Substitutions in a minibinder against an Alicyclobacillus phosphoesterase

We start with an 81-residue helical minibinder that lays its first and third helices against a phosphoesterase from Alicyclobacillus.

The target sequence: MKLCIVSDTHLRTEELHAAALVAADADLILHAGDEAADAKWLTAYVNVPVIGVAGNWDTPTREYPLERVVAADEPVLLVHGHRLGVKASLRPLVERAKAVGARVAVYGHTHIRYVGVEDGVLVVNPGSLAQPRGGNPATFARVDSTKTSSGIHYRVGHWTTAGAVVSEFEWFV

The starting binder: QKEEAEREYRAHFARQAAEYRRRFAEMIEEFPEIDPELVERMAEAIAKFLEAPEQGQDPLSDALFELQEVLDEAEDLRRAR

On helix 1, binder E6 hydrogen-bonds to target W41 and Y45, while Y9 and F13 rest on target L11. Helix 3 covers L11 too, and reaches target H10, R12, W57 and R133. All the structures and effects we discuss are computed predictions, and real binding may differ. Each variant alters the parent sequence, meaning the best binder so far.

1. According to the prediction, R23K + Q68L + E69L makes the binder worse at holding the target. Leucine cannot keep Q68's hydrogen bonds to target H10 and E35, or E69's salt bridge to target R133, although binder D72 picks up that arginine. K23, like R23, only grazes the target. The lost polar pairings are a plausible cause.

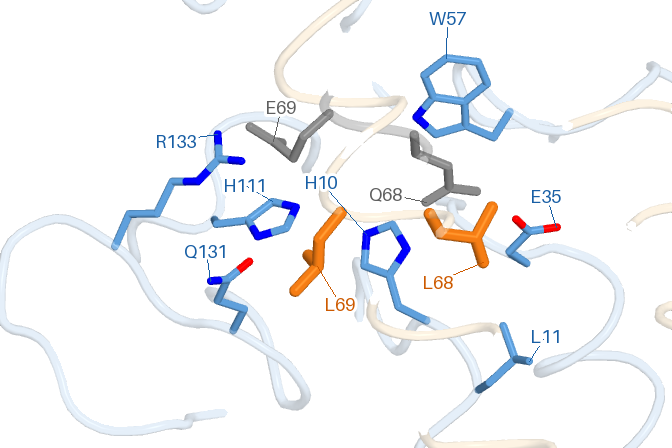
Q68L and E69L near target H10, E35, W57 and R133, with old side chains gray, new ones orange and target residues blue. Only one of the repeated predictions is pictured each time, with dashes for its possible hydrogen bonds; only those that persist from model to model count as bonds in the text.

2. If E6V + F65H is engineered into this binder, the target is predicted to find it a far looser partner. Valine cannot make E6's hydrogen bonds, and histidine is more polar than F65, which lies against target H10, H111 and Q131. The complex cannot be placed reliably, so we have no new contacts to interpret.

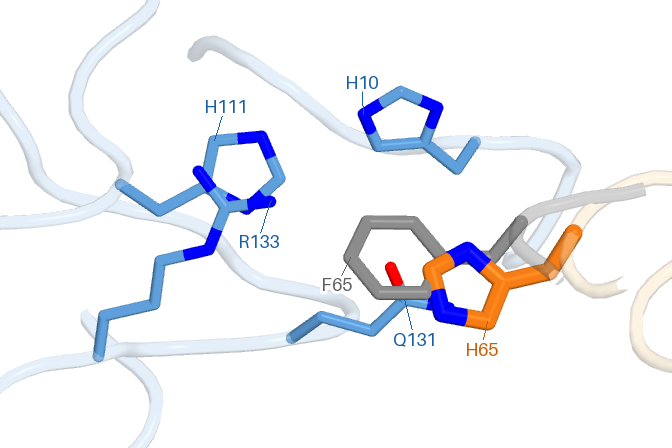
F65H with target H10, H111, Q131 and R133.

3. For K2F + Y20F + D72V, the computed consequence is a large loss in complex formation. F2 adds target A44 to its contact with Y45, and F20 still leans on target W57. But V72 and binder L71 come away from W57, and binder F65 and Q68 lose target H10. Disturbing this end of helix 3 may be the cost.

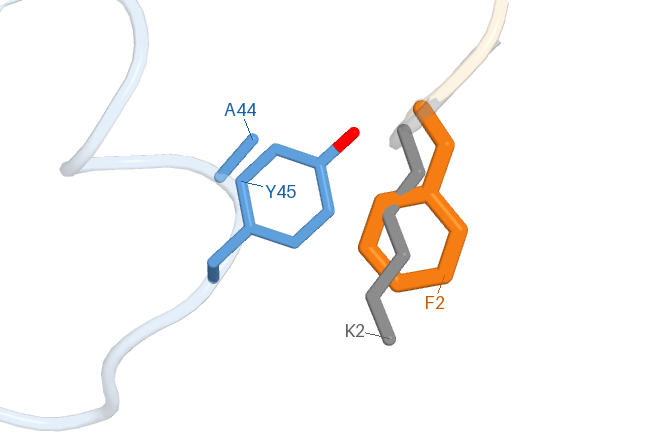
K2F beside target A44 and Y45.

4. K2I + F13Y + A47R seems, in the model, to help binding. I2 stays against target Y45, and R47, on helix 2, makes no lasting contact. Y13 keeps target L11, adds A37 and E35, and takes over from binder Q16 in hydrogen-bonding to E35. A hydroxyl suits an acid beside a hydrophobic patch, so Y13 is the likeliest contributor, though it is not tested alone. All three substitutions enter the parent sequence.

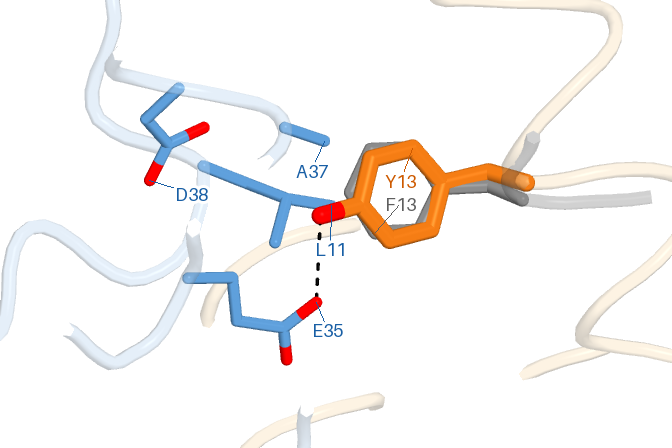
F13Y among target L11, E35, A37 and D38.

5. One would expect E6M + Q57W + F65L to bind much more weakly than the parent sequence. M6 touches target W41 but loses the hydrogen bonds to it and Y45. Binder W57 rests on target L11 without glutamine's bond to its backbone, and L65 no longer reaches target H111. Hydrophobic contact appears a poor exchange for these hydrogen bonds.

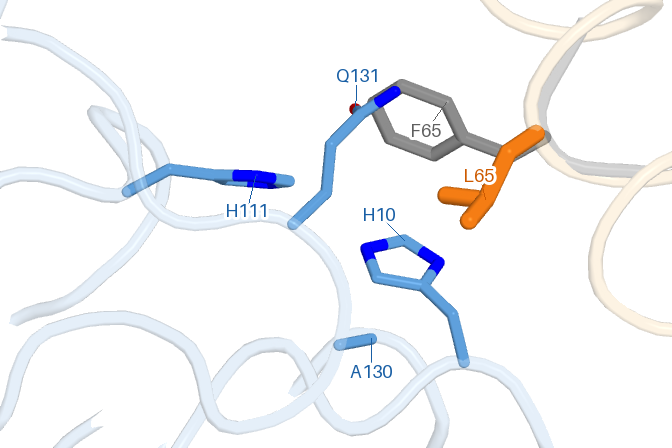
F65L near target H10, H111, A130 and Q131.

6. Now take E6D + D58R, which is expected to strengthen the complex. The shorter D6 keeps the hydrogen bonds to target W41 and Y45. Binder D58 pairs with target R12 but sits near the like-charged E15; R58 instead forms salt bridges with target E14 and E15, while lying against the positive R12. The charge reversal may fit this acidic patch better, but D6 could contribute too. Both join the parent sequence.

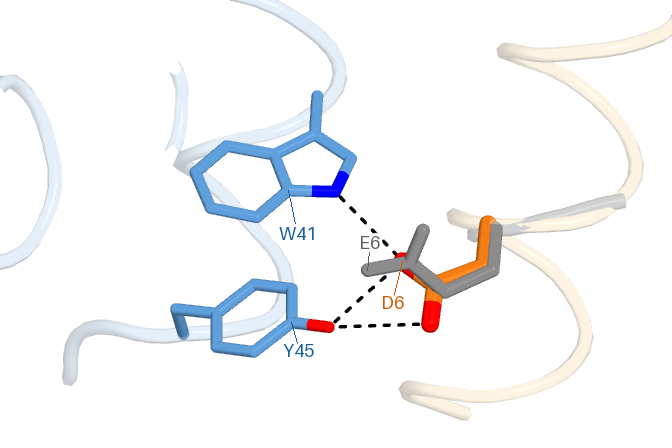
E6D beside target W41 and Y45.

7. The prediction is that Q1E + Y13W + D62K leaves the binder less able to hold the target. Position 1 scarcely meets the target either way. W13 stays on target L11 and E35 but loses A37 and the hydrogen bond, while K62 gives up the salt bridge to target R12. Either loss could explain the result.

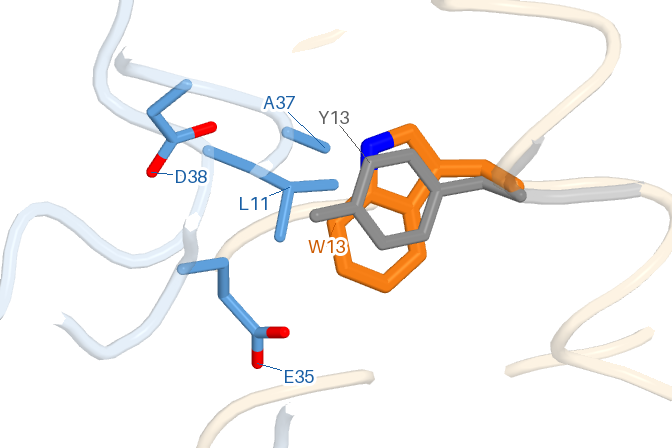
Y13W with target L11, E35, A37 and D38.

8. Build in E3R + D35S + F65I, and the target should find an essentially unchanged partner, by the model's account. Binder positions 3 and 35 remain off the interface. I65 keeps target H10 and Q131 but loses H111, and binder E69 trades its salt bridge with R133 for a hydrogen bond to Q131. Apparently position 65 need not be aromatic. We keep the parent sequence.

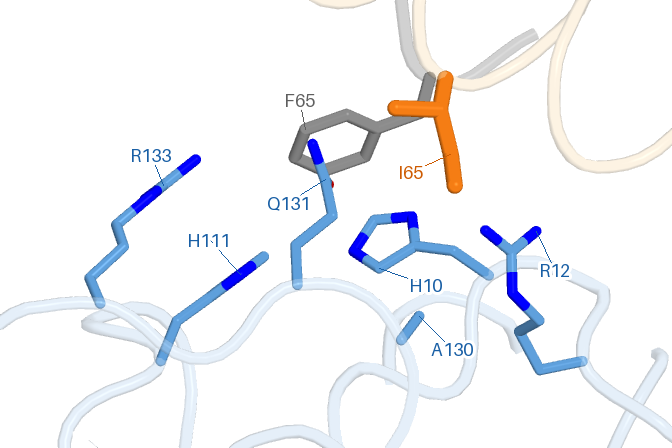
F65I near target H10, H111, Q131 and R133.

9. With E8M + L64V + F65L, the calculation shows little difference in complex formation. M8 drops a marginal contact with target K40, V64 still meets target L11, and L65 keeps H10 and Q131. Binder E69's salt bridge again looks dispensable. The parent sequence stays, and the tolerance of L65 here points to M6 or W57 as the trouble in variant 5.

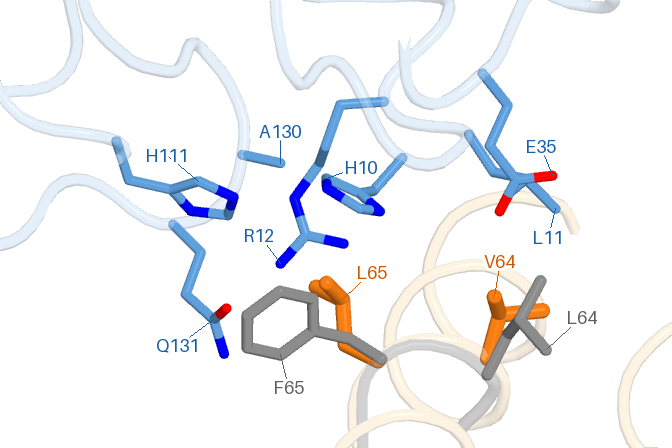
F65L and L64V around target H10, L11, H111 and Q131.

10. F65I + Q68T appears to hurt predicted binding badly. I65 sits on target H10, A130 and Q131. T68 still touches target W57 but seems too short for glutamine's hydrogen bonds to H10 and E35, and new bonds from binder Y20 and R23 do not compensate. Since I65 is tolerated in variant 8, suspicion falls on losing Q68, as in variant 1.

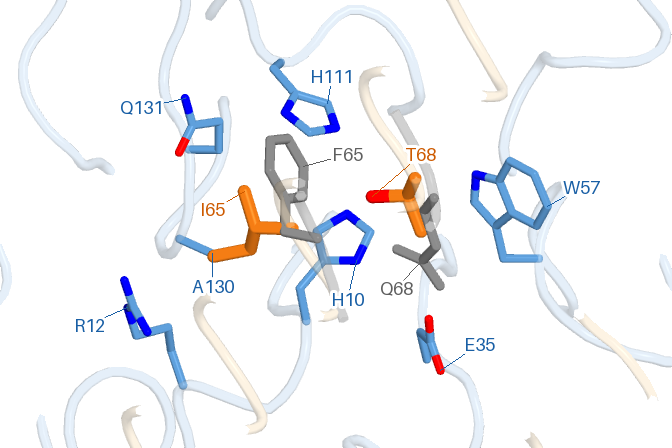
F65I and Q68T with target H10, E35, W57 and Q131.

11. We would expect E3R + Y13L to bind far less tightly than the parent sequence. R3 stays clear of the target and is tolerated in variant 8, so L13 is the probable cause. It retains target L11 but loses A37 and E35. Binder Q16 regains its bond to E35, apparently an inadequate replacement for the tyrosine.

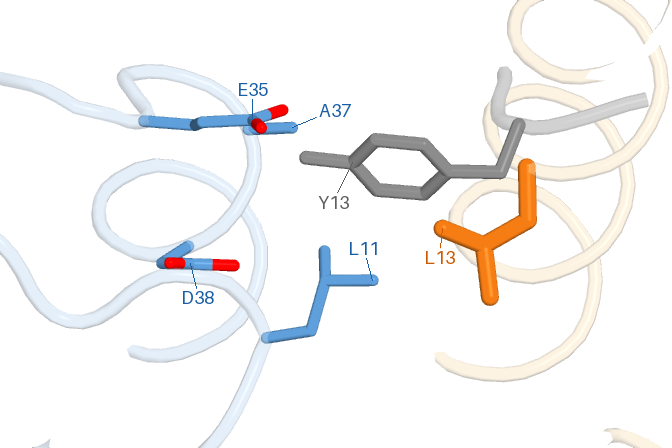
Y13L among target L11, E35, A37 and D38.

12. Next, A5Y + Y13R + S61Y is expected to weaken the complex greatly. Y5 gains packing on target K40 and A44, and R13 forms salt bridges with target E35 and D38, though it loses A37. Y61 forfeits serine's hydrogen bonds to target R12 and the H10 backbone, and binder Q57 and L60 let go of target L11. The bulky ring may be pushing helix 3 off this loop, though we cannot separate that from losing Y13.

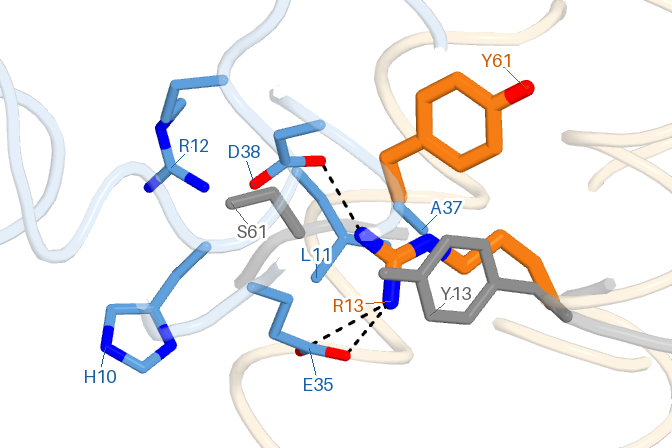
Y13R and S61Y near target H10, L11, R12, E35 and D38.

13. By the prediction, I2T + R23V + R58V makes the binder about as good at holding the target as before. T2 touches target A44 and Y45, and V23 loses a faint contact with target W57. V58 stays against target R12 without the salt bridges to E14 and E15, while binder S61 and D62 lose their polar links to R12. The contacts do not explain such tolerance. Perhaps removing D58 matters more in variant 6 than adding arginine. The parent sequence stands.

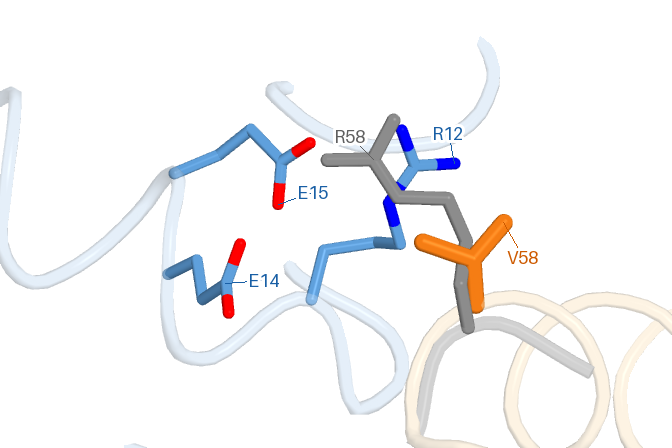
R58V beside target R12, E14 and E15.

14. If we introduce Y9I + F65Y, the modelled target finds a much looser partner. I9 loses target T13 and the hydrogen bond to D38, and binder Y13 shifts its own bond from target E35 to D38. Y65 keeps target Q131 but leaves H10 and H111. Both sites are disturbed, so either could be responsible.

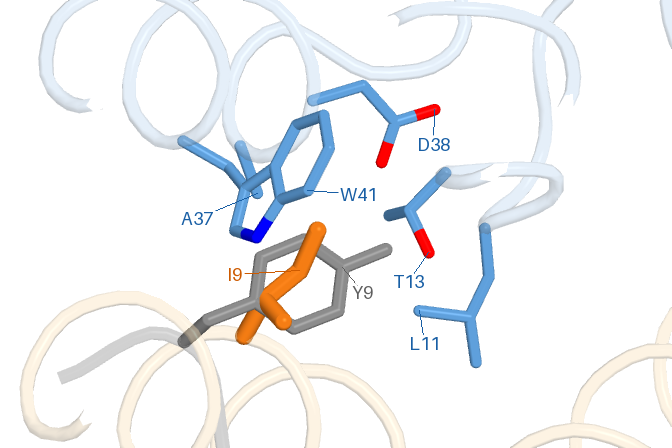
Y9I with target L11, T13, A37, D38 and W41.

15. For Y9F + R23E + F65Y, the predicted consequence is a steep loss in complex formation. F9 keeps most of the packing but loses target A37 and, lacking a hydroxyl, the bond to D38. E23 makes no stable contact. Y65 hydrogen-bonds to target R133 yet again leaves H10 and H111. Because Y65 recurs, we cannot blame the missing hydroxyl alone.

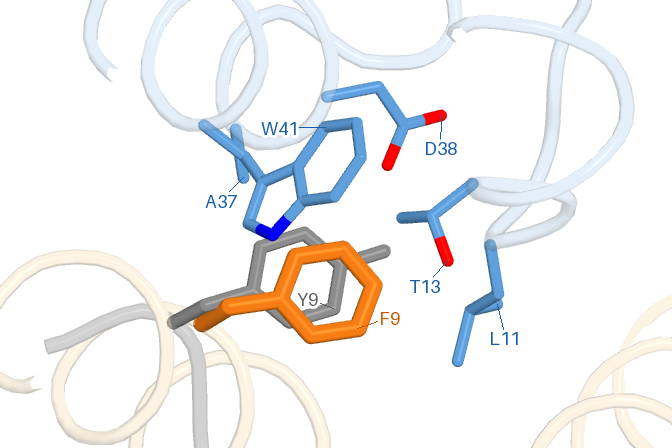
Y9F among target L11, T13, A37, D38 and W41.

16. Y9H + R58L seems to do modelled binding considerable harm. H9 still hydrogen-bonds to target D38 but no longer packs against it. Binder Y13 swings from target E35 and A37 toward D38, and binder F65 loses target H10. L58 touches only target R12, like the tolerated V58, which makes H9 the stronger suspect. Position 9 appears to need tyrosine's size as well as a hydrogen bond.

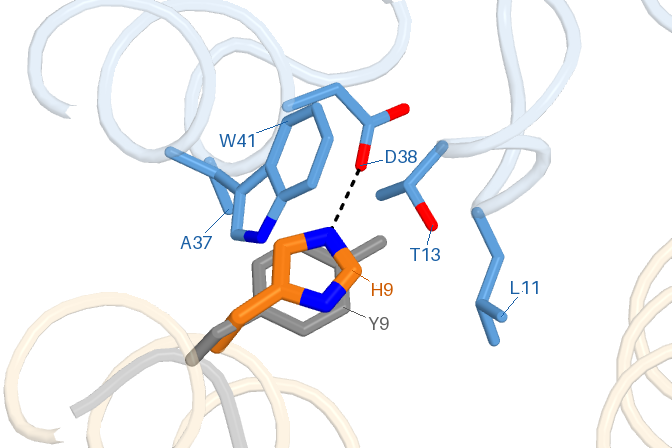
Y9H near target L11, T13, A37, D38 and W41.

The best design is therefore variant 6, carrying K2I + E6D + F13Y + A47R + D58R. It is predicted to bind far better than the start, with a confidently modelled interface.

Its sequence: QIEEADREYRAHYARQAAEYRRRFAEMIEEFPEIDPELVERMAEAIRKFLEAPEQGQRPLSDALFELQEVLDEAEDLRRAR

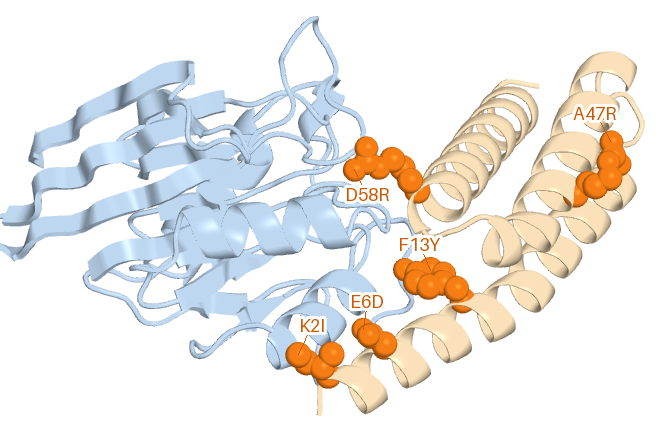
The whole final complex, target pale blue and binder pale orange, with side chains that differ from the start as orange spheres.

So what does this target want? The predictions favor hydrophobic cover for target L11, edged with well-placed hydrogen bonds. On binder helix 1, that means tyrosines at 9 and 13, reaching target D38 and E35, and an acid at 6 for target W41 and Y45. On helix 3, they favor Q57 and a small S61 against the target backbone, hydrophobic residues at 60 and 64, and Q68 between target H10 and E35. Position 65 accepts phenylalanine, leucine or isoleucine, and position 58 arginine or valine.

They disfavor replacing either tyrosine or Q68, a hydrophobic residue at 6, bulk at 57 or 61, lysine at 62, and histidine or tyrosine at 65, and they suggest keeping binder Y20 and D72 against target W57. Since substitutions always come in groups here, each of these preferences remains an inference.